Scientist: What surface does the binder cover on this bacterial PadR family transcriptional regulator?

Colleague: A helical face and the neighboring strands and loops, mixing aromatic side chains with arginines. Nothing here is measured in a lab: the structures are modelled, and each outcome is judged from the predicted interface.

Scientist: The target sequence is: MRRGPHHGHPGHGHGPGPRGGRLLDAGLLLLISRGTSHGYPLIEAIREDLGLDVPDVGAVYRALRRQESQGLLTSTWETGATRPRRVYTITPAGREVLEIWMQGVEEMREALERLLQAWKGDKQ

The starting minibinder is: METPEEKAERVQKTFDNFLANNKLSAKAEKALYRIGFEFFYGGPKPPSKEWLADFIDELKKLEKELGEEDAKKVRQLIAELEKILAE

This is the structural model for those sequences.
Amino acid sequence: MRRGPHHGHPGHGHGPGPRGGRLLDAGLLLLISRGTSHGYPLIEAIREDLGLDVPDVGAVYRALRRQESQGLLTSTWETGATRPRRVYTITPAGREVLEIWMQGVEEMREALERLLQAWKGDKQ
Amino acid sequence: METPEEKAERVQKTFDNFLANNKLSAKAEKALYRIGFEFFYGGPKPPSKEWLADFIDELKKLEKELGEEDAKKVRQLIAELEKILAE
């Protein structure tokens, strides 16, 4: 499938990740796909299990809202429970997007590995 | 008839529109997102009149801590949400 490089992102983003906030988006969708289904455990798992920086909860709020609006997630309130809570579920479209995003993450890993190999070749 | 969950979605749309349409200080914006996350994604309390009243109370507490430019805008949000609460 053809995609123009300028169509998605005009070159912003810092660090080795594919566009700054994309690792957070992928991490959220991944954790939800694995069953981490409500808000505060998501923040904990992003920081602790994935080791990703979450500068403030606003970033998580916006990512969840965006993913819901794009049809990648749905959320519902558990009904009939003594303590109802909002539960997030990945959609079929979300699974397709997650696959695409994780392929991009793998490509970045390979690029970073080549960079480190070049650097370490100079040292020893 | 509108369910509590549908009303909560309408509340969230009101909150999101407020954030999109108003220029706020970084302090106010950060606090508003923290409160929104707690009530829309983080808390165990289900949608209800009590839930909405609690959300409004948190916004009132925040409004008292803000400078007048931000506080004026948050008072408008509170007024909109109080109309929804009164339904």

What does Y41F do? Binder Tyr41, in helix 2, lies against target Tyr61, Leu64, Arg86 and Tyr88.

Colleague: Computed binding goes down. Phenylalanine keeps most of those neighbors but trades Leu64 for Arg65, and binder Glu9 loses its salt bridge to Arg65. The hydroxyl may help seat the ring.

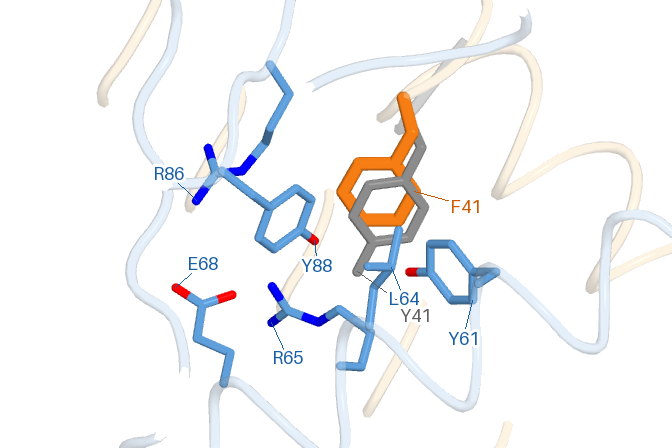
Y41F near target Tyr61, Leu64, Arg86 and Tyr88, with the old side chain gray, the new one orange and target residues blue. Only one of the repeated predictions is pictured each time, with dashes for its possible hydrogen bonds; the text counts only contacts that most of the models share.

Scientist: And K30Y? Lys30, in binder helix 2, has no consistent target contact.

Colleague: It ranks lower. Tyrosine only grazes target Asp56, and the contacts leave the drop unexplained.

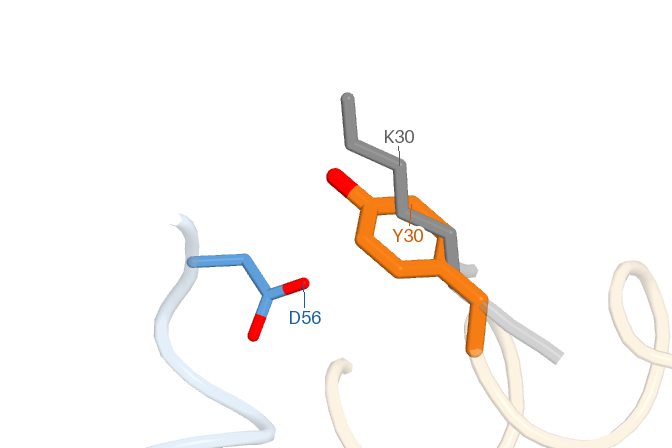
K30Y beside target Asp56.

Scientist: What about E38A, where the binder's glutamate just brushes target Tyr40?

Colleague: That is predicted to be harmful. Alanine also brushes Tyr40, but binder Glu9 loses target Arg65 and binder Tyr41 loses target Leu64, suggesting an indirect effect.

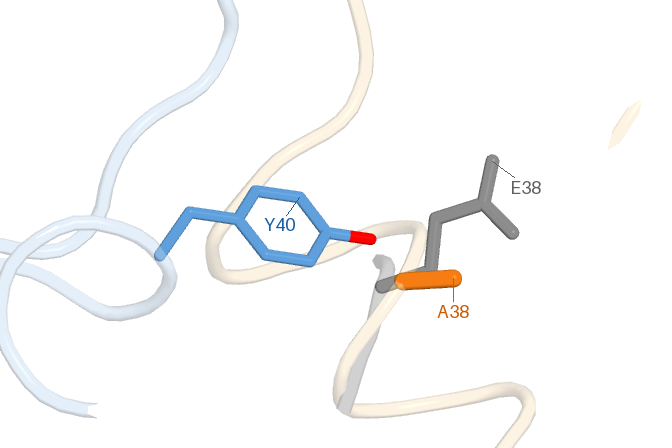
E38A beside target Tyr40.

Scientist: Glu9, in binder helix 1, forms salt bridges with target Arg65 and Arg86. What happens with E9D?

Colleague: Computed binding goes up, making this the running best. Aspartate gives up Arg65, keeps Arg86 and hydrogen-bonds to target Trp77. Binder Phe40 gains packing on Trp77 and a backbone hydrogen bond with Arg86. The shorter acid probably lets the binder settle against these strands.

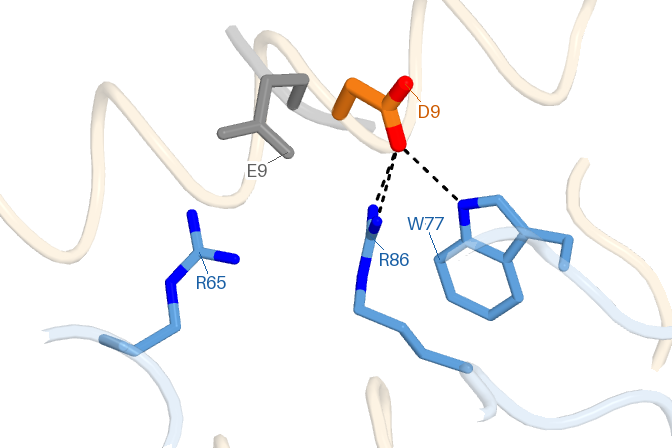
E9D with target Arg65, Trp77 and Arg86.

Scientist: With Asp9 carried forward, what about A8G? Binder Ala8 rests on target Trp77.

Colleague: Predicted binding is much weaker. Glycine hardly reaches Trp77 or Arg86. Removing the methyl likely costs both packing and helix stability.

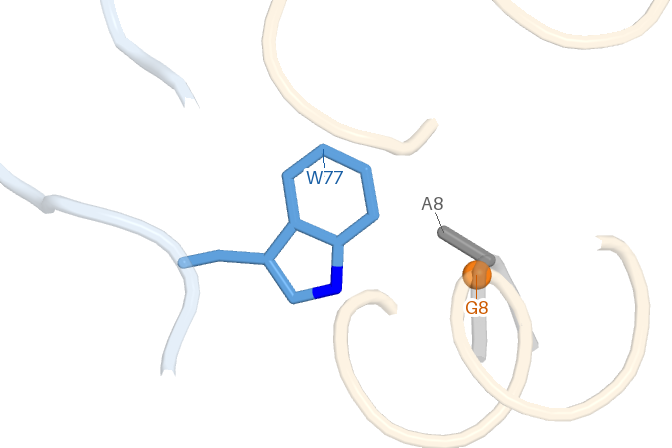
A8G beside target Trp77.

Scientist: And G43D? This binder loop glycine hydrogen-bonds through its backbone to target Arg83.

Colleague: The variant ranks lower. Aspartate only skims target Tyr40 and Arg83, and binder Phe40 loses its new contacts. The loop may need glycine's flexibility.

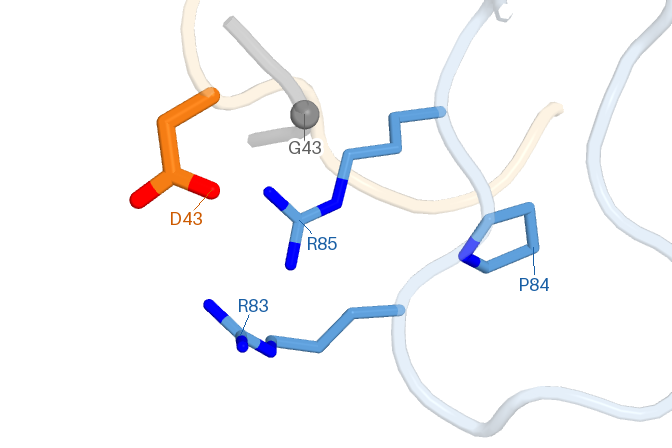
G43D near target Arg83, Pro84 and Arg85.

Scientist: How does D9L fare, replacing the binder aspartate that bonds to target Trp77 and Arg86?

Colleague: It is expected to be a far weaker binder. Leucine can make neither polar bond and scarcely meets Arg86. Binder Phe40 again loses those contacts, and binder Tyr41 loses a hydrogen bond to target Tyr88. A short acid seems to anchor this region.

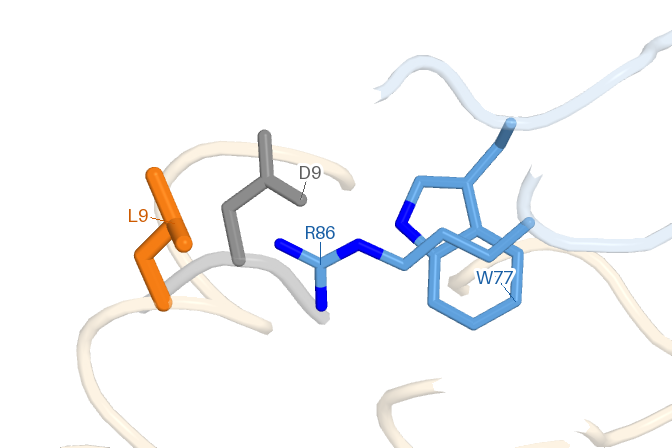
D9L with target Trp77 and Arg86.

Scientist: Tyr33, in binder helix 2, covers target Gly58, Tyr61 and Arg62. What does Y33D do?

Colleague: Computed binding goes down sharply. Aspartate keeps those neighbors and adds a salt bridge to Arg62, but binder Gln12 loses its hydrogen bond to Tyr61, and binder Asp16 its packing there. A charge pair apparently cannot replace the broad ring.

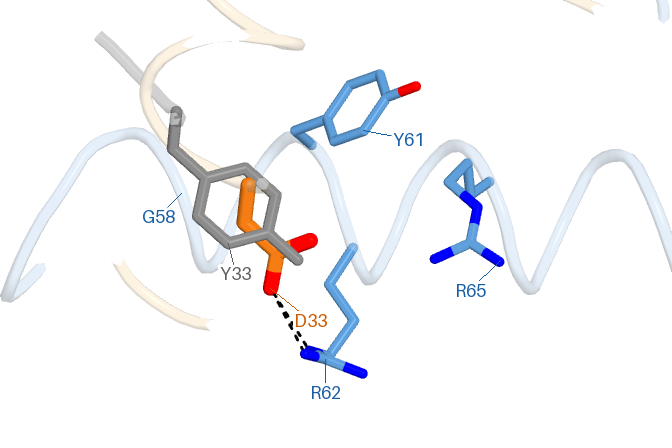
Y33D with target Gly58, Tyr61 and Arg62.

Scientist: What about E50S? Glu50 sits in a binder loop without lasting target contact.

Colleague: It is predicted to be helpful, and Ser50 joins Asp9 in the running best. Serine makes no steady contact either. Binder Asp9 and Gln12 gain packing on target Trp77, and binder Glu5 on target Thr79, while binder Pro46 and Pro47 lose theirs on target Pro84 and Trp77. A subtle repositioning may be responsible.

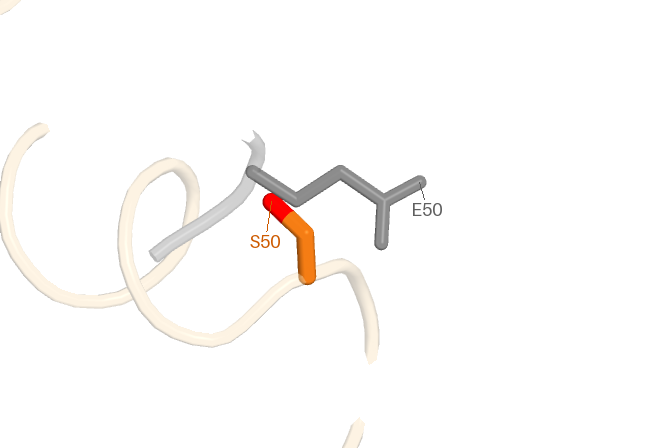
E50S, with no target residue near enough to draw.

Scientist: And Y41R? Binder Tyr41 now has its original packing plus the hydrogen bond to target Tyr88.

Colleague: That ranks far lower. Arginine keeps that bond and Tyr61 contact, and adds a backbone bond to target Gly39, but loses packing on Leu64, Arg86 and Tyr88. A flexible cation probably fits poorly near the target's arginines.

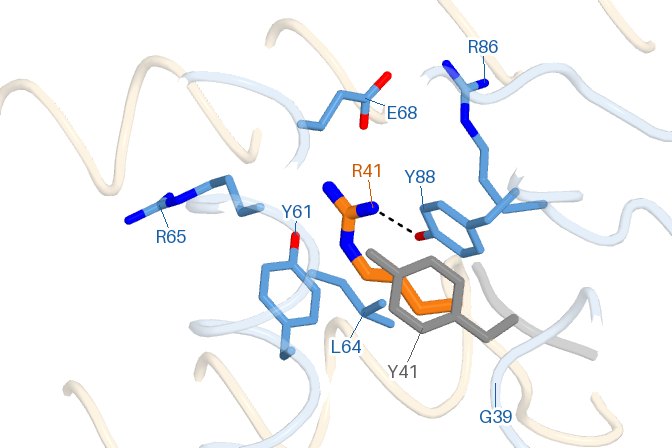
Y41R among target Tyr61, Leu64, Arg86 and Tyr88.

Scientist: Binder Phe40 touches target Tyr61 and Trp77, with its backbone bonded to Arg86. What follows from F40N?

Colleague: Predicted binding is much weaker. Asparagine retains the backbone bond and touches Tyr61 and Arg86, but loses Trp77. Binder Asp16 and Tyr41 also stop packing on Tyr61. Spanning the two target rings likely takes a large nonpolar group.

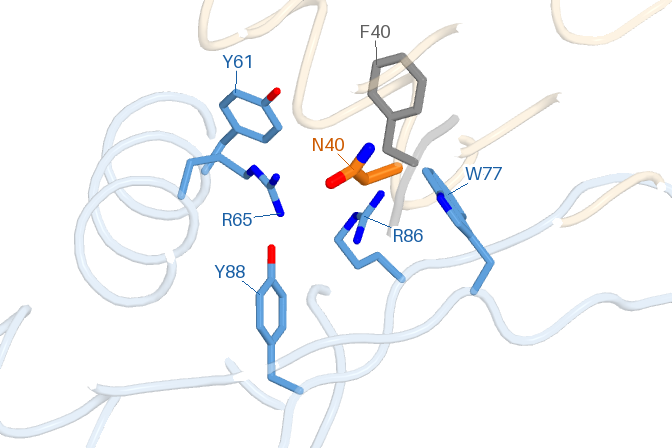
F40N with target Tyr61, Trp77 and Arg86.

Scientist: What does Y41T do to the binder tyrosine nestled among target Tyr61, Leu64, Arg86 and Tyr88?

Colleague: Computed binding goes down. Threonine hydrogen-bonds to the backbone of target Gly39 and Arg86, but the ring's packing is gone. Taken together, the replacements here suggest that both ring and hydroxyl matter.

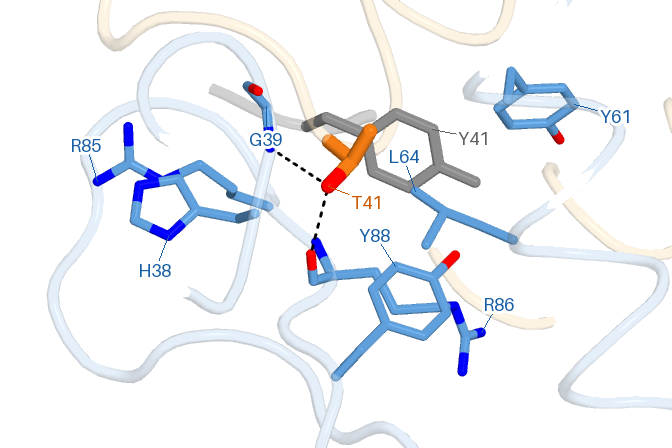
Y41T with target Gly39, Tyr61, Arg86 and Tyr88.

Scientist: And P46F? Binder loop residue Pro46 now lightly touches target Arg83.

Colleague: This variant is expected to be a weaker binder. Phenylalanine reaches target Thr82, but that may not compensate for losing proline's rigidity.

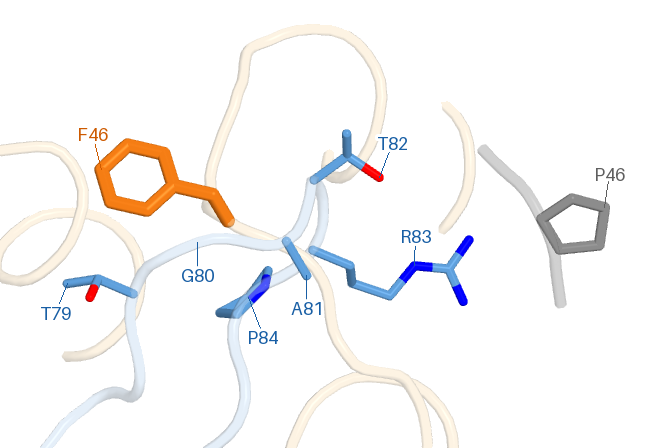
P46F near target Thr82, Arg83 and Pro84, with the old binder laid onto the new pose.

Scientist: Gln12, in binder helix 1, hydrogen-bonds to target Tyr61 and Arg86 and lies against Arg65 and Trp77. What about Q12E?

Colleague: It is predicted to be very harmful. Glutamate keeps the Tyr61 bond and forms salt bridges with both arginines, while binder Asp16 stops packing on Tyr61. The contacts hardly explain so large a drop; perhaps another acid between binder Asp9 and Asp16 concentrates too much charge.

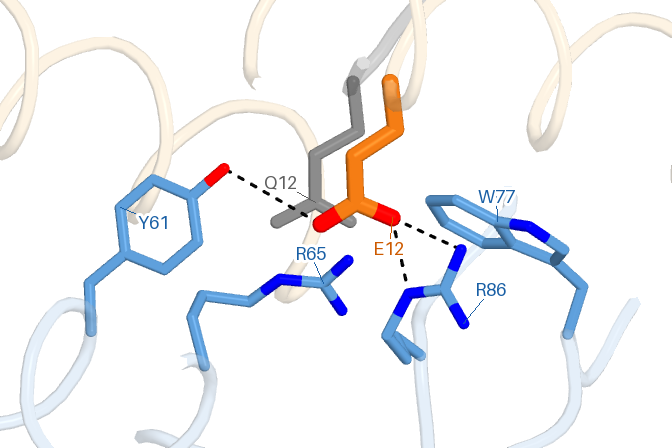
Q12E with target Tyr61, Arg65, Trp77 and Arg86.

Scientist: And F37M? Phe37, in binder helix 2, nests against target Gly39, Tyr40, Ile43, Val57, Val60 and Tyr61.

Colleague: That is predicted to be harmless, with no clear gain, so Phe37 stays. Methionine loses Tyr40 and Val60 but keeps the others. Hydrophobic bulk seems sufficient here.

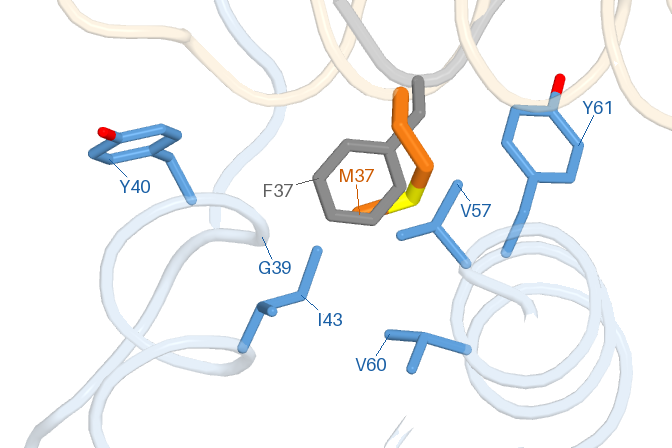
F37M among target Tyr40, Ile43, Val57, Val60 and Tyr61.

Scientist: What about K45R, where the binder's loop lysine leans on target Arg83?

Colleague: Computed binding is essentially unchanged, and Lys45 stays. Arginine also lies against Arg83, with their positive charges close. Either long side chain seems able to supply this contact.

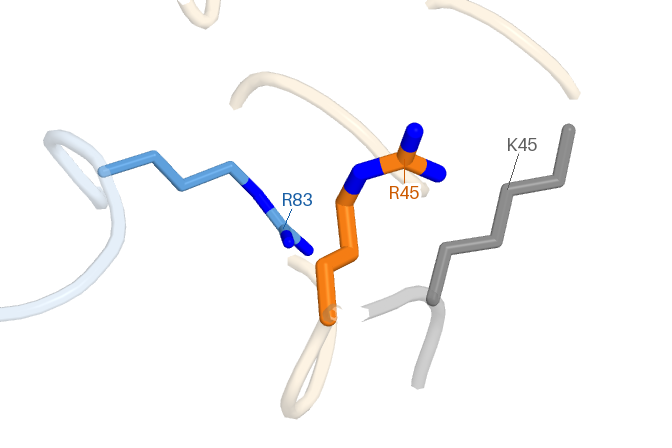
K45R beside target Arg83.

Scientist: Which design is best overall?

Colleague: The one carrying E9D and E50S. Its modelled interface is confident, and its predicted binding is much stronger than the starting design's.

Its sequence is: METPEEKADRVQKTFDNFLANNKLSAKAEKALYRIGFEFFYGGPKPPSKSWLADFIDELKKLEKELGEEDAKKVRQLIAELEKILAE

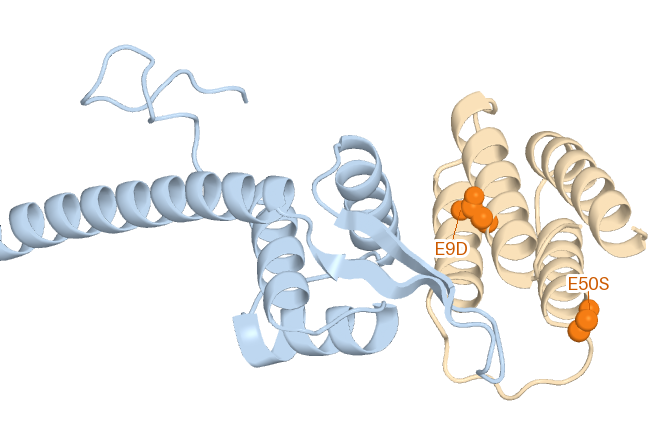
The final complex, target pale blue and binder pale orange, with the side chains changed by E9D and E50S as orange spheres.

Scientist: So what does this target want from a binder?

Colleague: The predictions favor rings around target Tyr61: binder Tyr33, Phe40 reaching across to Trp77, and Tyr41 with its hydroxyl. Binder position 37 suits a large hydrophobic side chain, either phenylalanine or methionine. In helix 1, they favor Ala8 against target Trp77, the short acid Asp9 paired with target Arg86, and neutral Gln12 bonded to target Tyr61 and Arg86. Binder Phe15 and Asp16 also meet Tyr61, though neither is varied. The binder's loop does best with Gly43, Pro46 and Ser50, and accepts lysine or arginine at 45.

The predictions argue against trading interface rings for polar groups, adding acids simply because arginines are nearby, and assuming that peripheral binder residues such as Lys30 and Glu38 are free to change.